User: The target is the large ribosomal subunit protein eL38 from Dikarya: MAREITDIKQFLELTRRADVKTATVKINKKLNKAGKPFRQTKFKVRGSSSLYTLVINDAGKAKKLIQSLPPTLKVNRL

The starting design is an antibody Fv: VH: QVQLVQSGAEVKKPGASVKVSCKAFGYTFTKHVMHWVRQAPGQGLEWVGWIYPPNGRTRYAQKFQGRVTMTRDTSISTAYMELSRLRSDDTAVYYCARLPFLAGQIDDSWGQGTMVTVSS VL: DIQMTQSPSSVSASVGDRVTIACQASQYVSSFLNWYQQRPGKAPQLLIYKASNLYSGVPSRFSGSGSGTDFTLTINSLQPEDFATYYCQQAFLFPFTFGGGTKLEIK

The predicted pose of the binder on its target:
């Protein structure tokens, strides 16, 4: 089951679960309403029964979150 | 029984480097994160960083970025911490440790500590 | 970085007393808060993990509570071997950070 989450704190808690072994990080170039480019970063973690997705539109926050991922977590960058 | 055995005390001059070793016994070295924590004389505990032995990934506290390097040799179950450009305020006992981290791994094992003294 | 503030910085108490040590995080840390005991000249030892779970082999007179930003370690019926310094540590965001410590002196 796919689940979208919006809270970075909730996402960090998910990464510490014993059943969460892998994460996927994908960075997409997007345009905002003013036509200016920005980076959207999607984080996906797979638990035993669910896929959790967090979307971060702030590049600085996304970088900080990447740095806080457990080293035991297999991280796939797309 | 888990045991972490560290290298002996070191006396260094400012500007030098030190490399502390930590040999692991009694568990699968490649299945647990190794942390480094220091304690200046009469002061509290300060987290320096960690290494994950199977892939060598590290994370350092910002204070130590650019001066600390953590490595390991999995063939001898040994972790290393090297600190360069030493200053007098780097004088401390340096511990390697397994600390509680993941929900399924409740670790608590500490090395005996390595005193590093930096003096002119 | 998440700052961990412990209070009091020191306390004197008698054998048999109850002692409470507070730890406050500058940011939300969920329940990822550990308590350590350090006796003089020794490495620290884990007492409580994830705010309230007693580590194996630790006497039941130790207990922990709290979540979010405010945490408490309680020692019931102090014993002479409890003379030590106590540290909280958050394990939620890197870098992991420790409180400044609370020195417990037994009268």
């Amino acid at each position: 089951m796919a689940r979208e989450i919006t809270d970075i704190k909730q996402f960090l808690e998910l990464t510490r679960r014993a059943d969460v072994k892998t994460a996927t990080v994908k960075i997409n170039k997007k345009l905002n309403k003013a036509g200016k480019p920005f980076r959207q970063t999607k984080f996906k973690v797979r638990g035993s029964s669910s896929l959790y997705t967090l979307v971060i539109n702030d590049a600085g926050k996304a970088k900080k979150l990447i740095q806080s991922l457990p080293p035991t977590l297999k991280v796939n960058r797309l | 029984q888990v045991q972490l055995v560290q290298s002996g005390a070191e006396v260094k001059k400012p500007g030098a480097s030190v490399k502390v070793s930590c040999k692991a016994f009694g568990y699968t070295f490649t299945k647990h994160v190794m942390h480094w924590v220091r304690q200046a004389p009469g002061q509290g505990l300060e987290w320096v960083g960690w290494i994950y032995p199977p892939n060598g990934r590290t994370r350092y506290a910002q204070k130590f970025q650019g001066r600390v390097t953590m490595t390991r040799d999995t063939s001898i179950s040994t972790a290393y911490m090297e600190l360069s450009r030493l200053r007098s305020d780097d004088t401390a006992v340096y511990y390697c440790a397994r600390l509680p981290f993941l929900a399924g791994q409740i670790d608590d094992s500490w090395g005996q500590g390595t005193m590093v003294t930096v003096s002119s | 970085d998440i700052q961990m503030t412990q209070s009091p910085s020191s306390v004197s108490a008698s054998v048999g007393d109850r002692v409470t040590i507070a730890c406050q995080a500058s940011q939300y840390v969920s329940s990822f808060l550990n308590w350590y005991q350090q006796r003089p000249g020794k490495a620290p030892q884990l007492l409580i993990y994830k705010a309230s779970n007693l580590y194996s082999g630790v006497p039941s007179r130790f207990s922990g509570s709290g979540s979010g930003t405010d945490f408490t370690l309680t020692i019931n019926s102090l014993q002479p071997e409890d003379f030590a310094t106590y540290y909280c540590q958050q394990a939620f965001l890197f870098p992991f950070t420790f409180g400044g410590g609370t020195k417990l002196e037994i009268k």

How does it sit on the target?

Model: Binder residues are marked HC (heavy chain) or LC (light chain), target residues have no prefix, and numbering is sequential along each chain. HC V33, HC W50 and HC Y52 gather around P71 in a target loop, while HC F101 and HC L102 lie between that loop and the helical residue R16. The light chain covers K9, L12, E13 and S68, and hydrogen-bonds to R16 through its backbone. All structures and binding changes here are computed, and none has been checked by measurement.

User: What does HC N55F do in CDR-H2?

Model: Predicted affinity stays about level. The asparagine has no steady contact with the target, and the phenylalanine only grazes P71 and T72, so its ring seems to bury little surface. The starting design remains the running best.

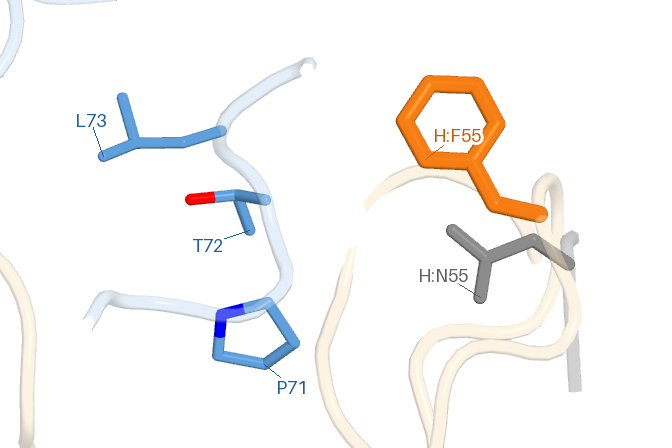
HC N55F beside target P71, T72 and L73, with the old side chain gray, the new one orange and target residues blue. The close-ups each come from a single predicted structure, whose polar contacts are dashed; the description keeps to bonds found in a majority of the models.

User: And HC Y52V, in the same loop?

Model: This mutant is predicted to bind about as well as the start and is not kept. Tyrosine rests against P71 and T72, whereas valine reaches only P71. New light-chain contacts with K64, Q67 and S68 may offset the loss.

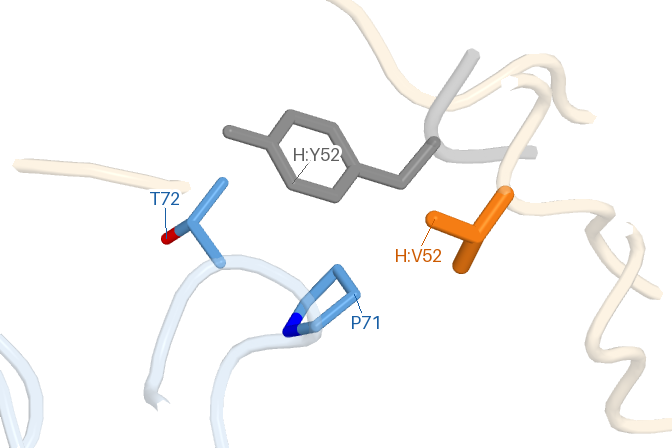
HC Y52V with target P71 and T72.

User: What about LC F92D in CDR-L3?

Model: Predicted affinity falls, so phenylalanine stays. Aspartate preserves the backbone hydrogen bond to R16 but gives up the ring's contacts with K9 and L12. A short, charged side chain is probably a poor cover for leucine and the hydrocarbon stem of lysine.

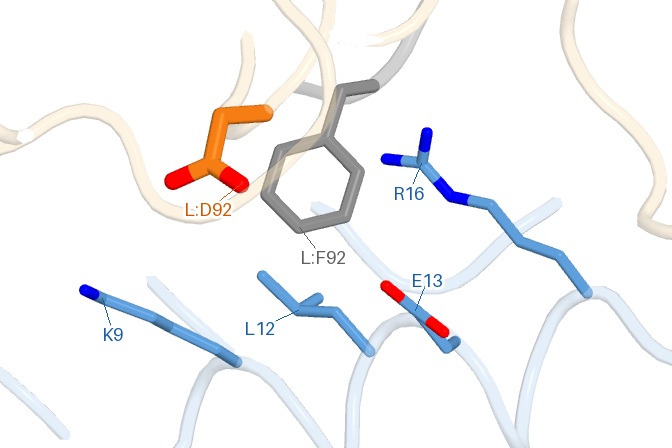
LC F92D with target K9, L12, E13 and R16.

User: How does HC M34I in CDR-H1 fare?

Model: It leaves predicted binding essentially unchanged and is set aside. Neither methionine nor isoleucine touches the target steadily, and the other contacts stay as they are.

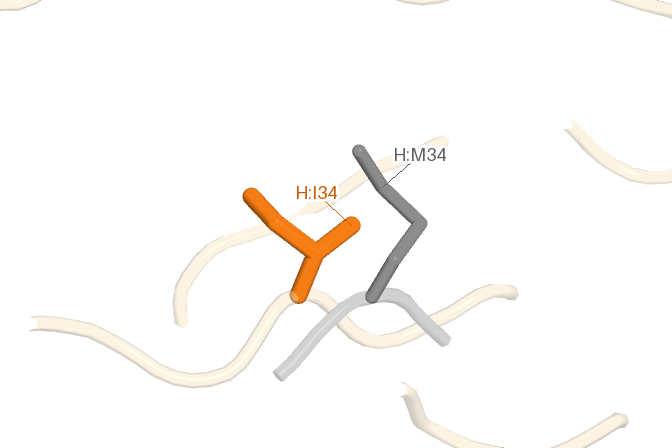
HC M34I, with no target residue close enough to be drawn.

User: What happens with HC F101T in CDR-H3?

Model: Predicted affinity hardly moves, and the start remains the running best. The ring lies against R16, P70 and P71, while threonine holds none of them. HC A103 settles against R16 and the light chain adds contacts with K64 and Q67, which may compensate.

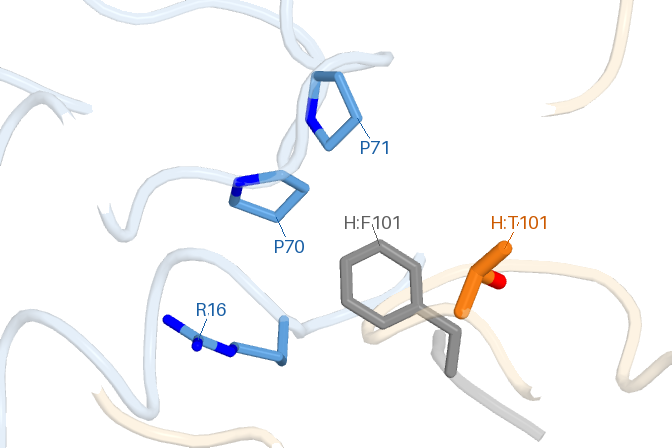
HC F101T with target R16, P70 and P71.

User: And HC Y52T?

Model: There is no clear change in predicted affinity, so tyrosine is retained. Threonine loses touch with both P71 and T72. As with valine, the light chain gains contacts at K64, Q67 and S68, suggesting that this design can make up for a smaller residue here.

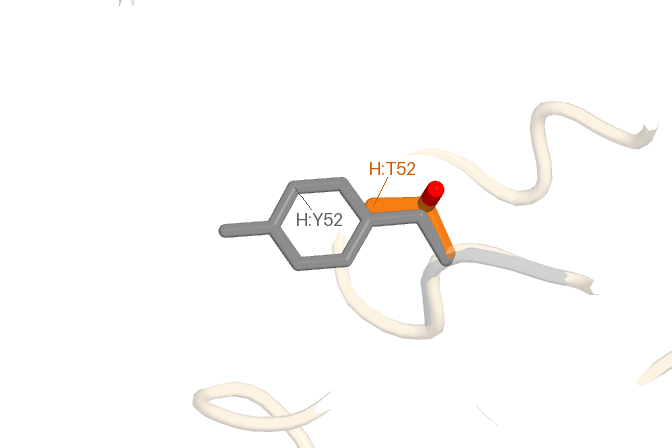
HC Y52T, with the old binder laid onto the new pose and no target residue near enough to be drawn.

User: What does LC F94T do in CDR-L3?

Model: It is predicted to strengthen binding, and this mutant becomes the running best. Phenylalanine simply leans on S68. Threonine keeps that contact, hydrogen-bonds to the backbone of Q67, and bonds to S68 through its own backbone. A small hydroxyl-bearing residue probably suits the exposed polar groups at this helix end. Elsewhere, HC N55 gains a hydrogen bond to the P71 backbone, LC D1 forms a salt bridge with K64, and LC S30 trades its bond to E13 for contact with K9.

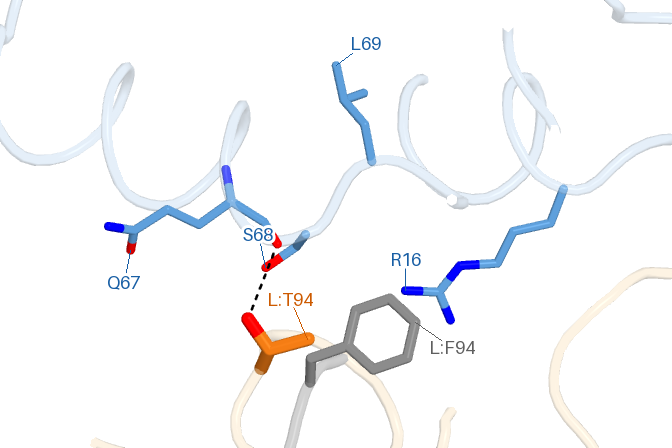
LC F94T with target R16, Q67, S68 and L69.

User: With LC F94T carried forward, what does HC Y52I do?

Model: Predicted affinity falls sharply, and the mutation is dropped. Isoleucine touches P71 but not T72, and the new bonds from HC N55 and LC D1 disappear, although the light chain regains bonds to E13. This background may depend more on the tyrosine's reach, but the contacts do not explain the size of the fall.

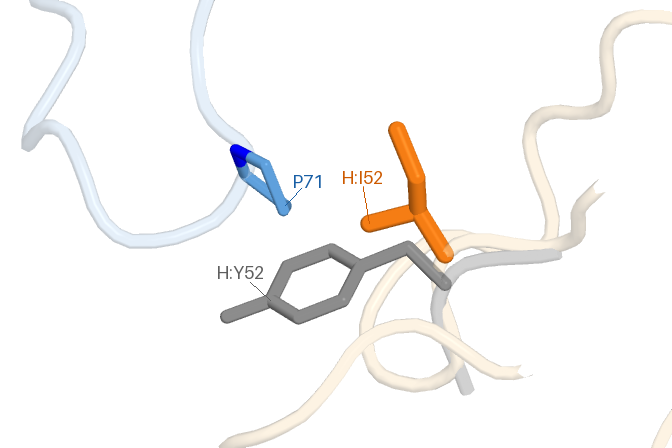
HC Y52I with target P71, the old binder laid onto the new pose.

User: How about HC N55L?

Model: This mutation is predicted to weaken binding and is not kept. In the running best, the asparagine hydrogen-bonds to the P71 backbone. Leucine's side chain cannot do so and only brushes P71, though HC R57 picks up a bond to that backbone. The amide may matter once it is engaged, which would fit the neutral result for HC N55F, where there is no such bond to lose.

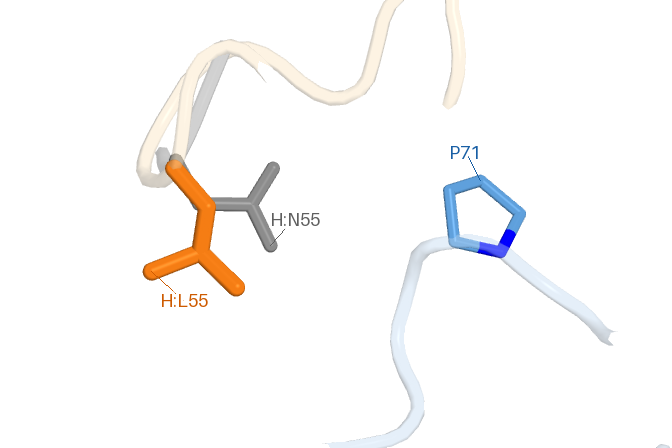
HC N55L with target P71.

User: What comes of HC W50F, also in CDR-H2?

Model: Predicted binding is much the same, so tryptophan stays. It spans P70 and P71, while phenylalanine meets only P71. The smaller ring seems adequate, perhaps helped by new hydrogen bonds to R16 and E13 elsewhere.

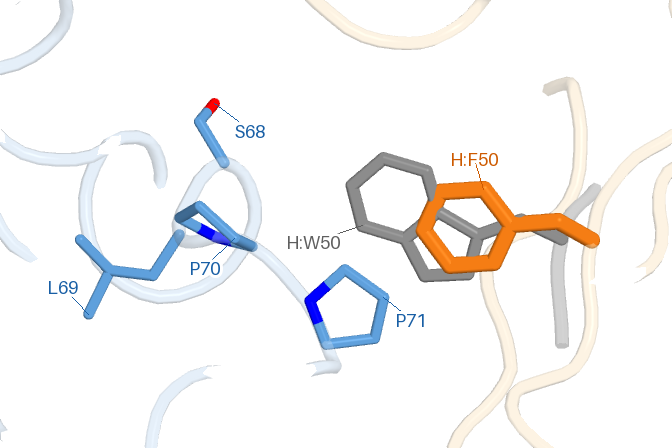
HC W50F with target S68, L69, P70 and P71.

User: And LC Y55H in CDR-L2?

Model: Predicted affinity holds steady, and the running best is unchanged. Neither residue makes a lasting target contact. Elsewhere, bonds to E13 appear while those from HC N55 and LC D1 vanish, so losing these two is not always costly.

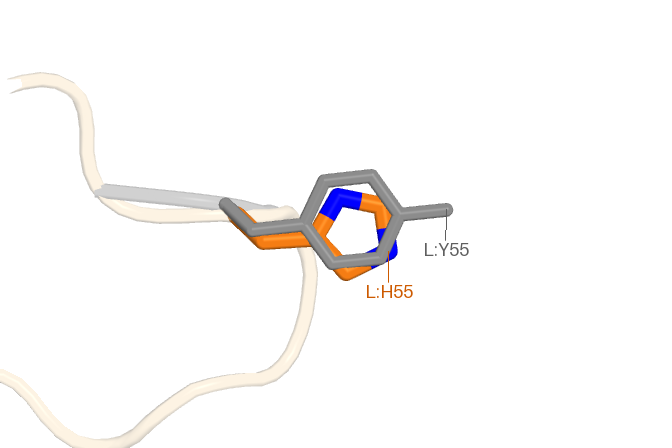
LC Y55H, with the old binder laid onto the new pose and no target residue close enough to be drawn.

User: What does LC S30I do in CDR-L1?

Model: It makes little difference to predicted affinity and is left out. Serine and isoleucine both touch K9, so the added hydrocarbon finds no new partner.

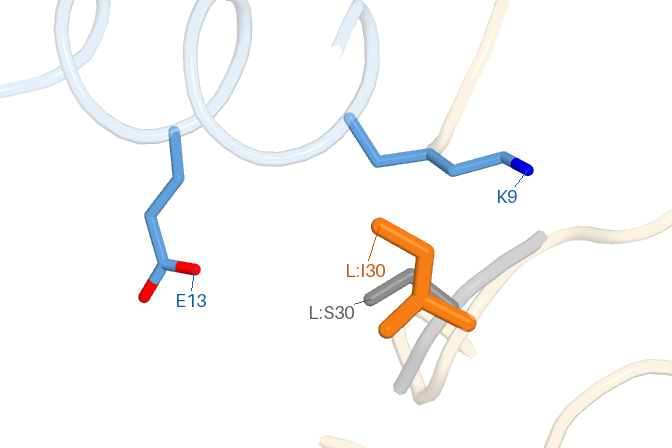
LC S30I with target K9 and E13.

User: What about LC L93N in CDR-L3?

Model: Weaker binding is predicted, so leucine stays. It only skims L12, K64 and S68, and asparagine still skims L12 and S68. However, the neighbouring LC T94 loses its backbone bond to S68, and contacts from LC D1 and LC S30 also go. Leucine may help hold the loop in position against the helix.

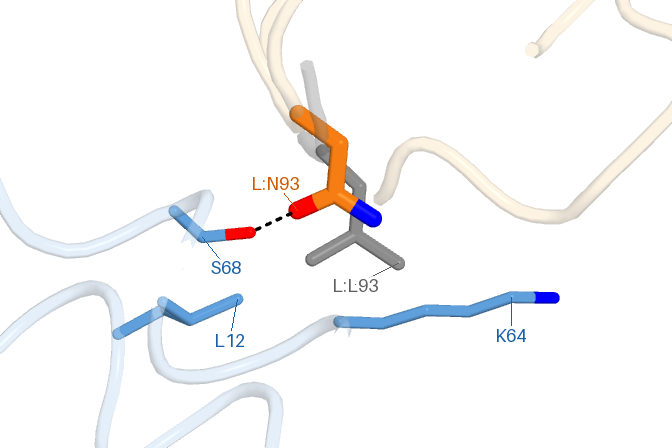
LC L93N with target L12, K64 and S68.

User: How does HC Y52V fare on the current running best?

Model: Here predicted affinity falls, and tyrosine is kept. Valine again holds P71 and loses T72, with the same wider shifts as isoleucine. On the starting design this mutation is neutral and comes with new contacts to Q67 and S68. LC T94 already engages those residues, so that compensation may no longer be available.

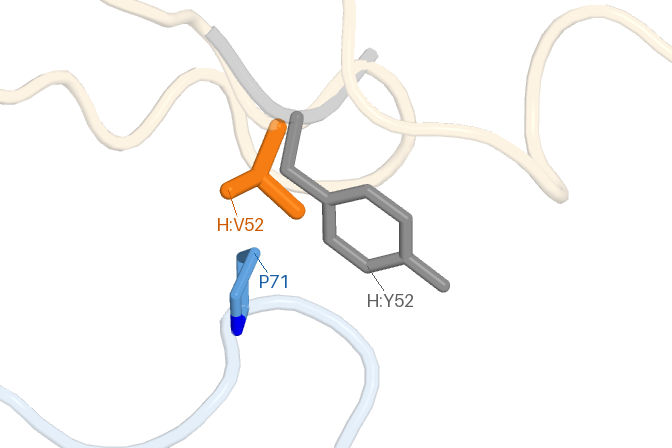
HC Y52V with target P71, the old binder laid onto the new pose.

User: What happens with HC A103E in CDR-H3?

Model: Predicted affinity rises, and the mutation joins LC F94T in the running best. Glutamate keeps alanine's backbone bond with R16 and its contact with R17, and adds a hydrogen bond to the A18 backbone. A longer, acidic side chain plausibly suits this arginine-bearing stretch, despite the like charge of D19 nearby. LC Y28 and LC S30 also regain bonds to E13.

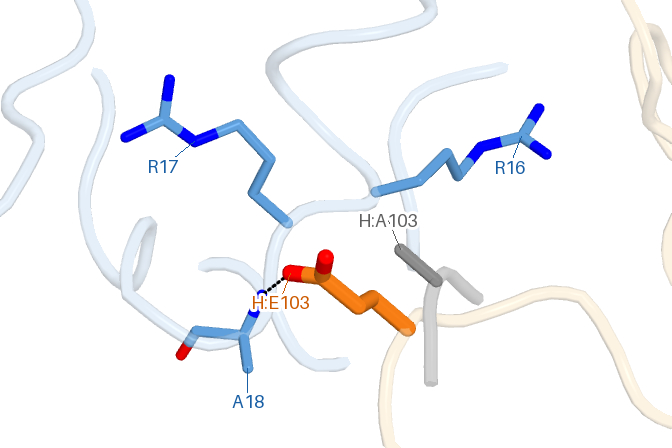
HC A103E with target R16, R17 and A18.

User: With both in place, what does LC S30Y do?

Model: It is predicted to strengthen binding and is carried forward too. Serine's hydrogen bond to E13 gives way to tyrosine lying against K9, where a broad ring may cover the lysine stem well. Isoleucine also touches K9 without benefit, though on an earlier background, so wider adjustments may contribute. HC W50 now reaches L69, and HC E103 leaves A18 and D19 to lie against R16, near the like charge of E13.

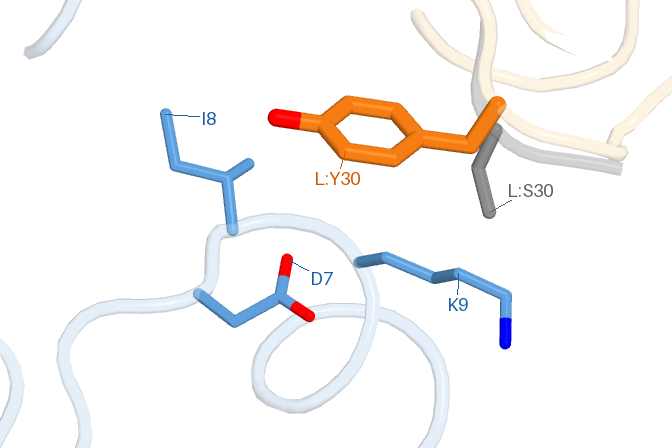
LC S30Y with target D7, I8 and K9, the old binder laid onto the new pose.

User: And HC F101R?

Model: Predicted affinity falls, so phenylalanine remains. Arginine replaces the ring's contacts at R16, P70 and P71 with hydrogen bonds to T72 and the backbones of R16 and R17. Meanwhile, HC E103 loses its backbone bond with R16, HC W50 leaves L69 and HC L102 leaves T72. Since threonine is tolerated on the starting design, the cost may come more from placing a long, positive side chain beside target arginines than from removing the ring.

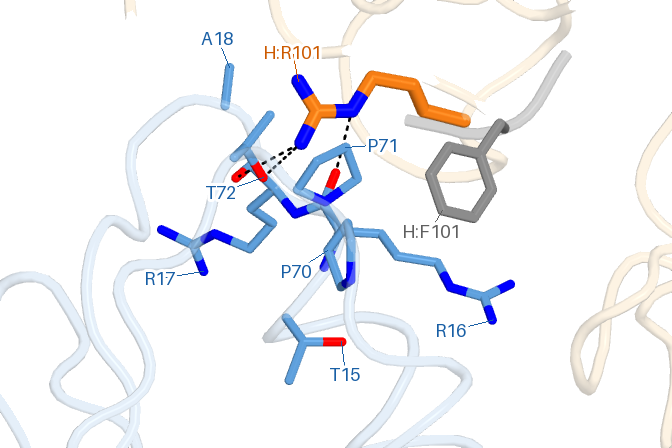
HC F101R with target T15, R16, R17, A18, P70, P71 and T72.

User: Which design ranks best overall?

Model: The one carrying HC A103E/LC S30Y/LC F94T, which has a confidently modelled interface and a predicted affinity far above that of the start.

Its sequence is: VH: QVQLVQSGAEVKKPGASVKVSCKAFGYTFTKHVMHWVRQAPGQGLEWVGWIYPPNGRTRYAQKFQGRVTMTRDTSISTAYMELSRLRSDDTAVYYCARLPFLEGQIDDSWGQGTMVTVSS VL: DIQMTQSPSSVSASVGDRVTIACQASQYVYSFLNWYQQRPGKAPQLLIYKASNLYSGVPSRFSGSGSGTDFTLTINSLQPEDFATYYCQQAFLTPFTFGGGTKLEIK

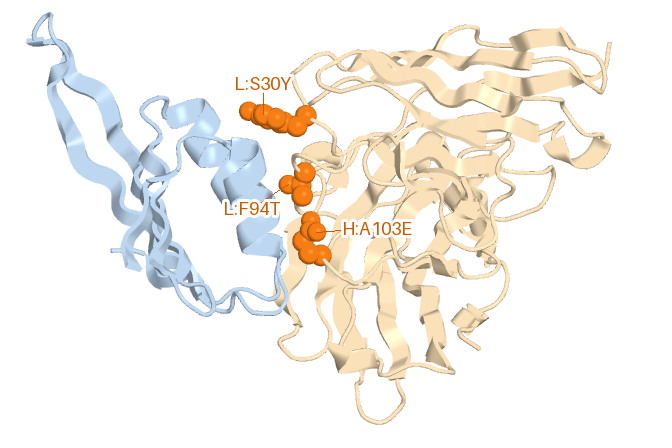
The whole final complex, with the target pale blue, the binder pale orange and the side chains that differ from the start as orange spheres.

User: What does this target want from a binder?

Model: The predictions favor nonpolar cover for its prolines and helix face, with polar partners for its exposed backbone. Around P70 to T72, that means an aromatic residue at HC 50, tyrosine at HC 52 and asparagine at HC 55. Along I8, K9 and L12, they favor rings at LC 30 and LC 92. At Q67 and S68, they favor threonine at LC 94 with leucine beside it at LC 93. R16 is held by backbone hydrogen bonds from both chains, with glutamate preferred at HC 103.

They disfavor aspartate at LC 92, asparagine at LC 93 and arginine at HC 101. With LC T94 present, they also disfavor valine or isoleucine at HC 52 and leucine at HC 55. Extra hydrogen bonds alone do not guarantee higher predicted affinity, and a mutation tolerated on one background needs checking again on the next.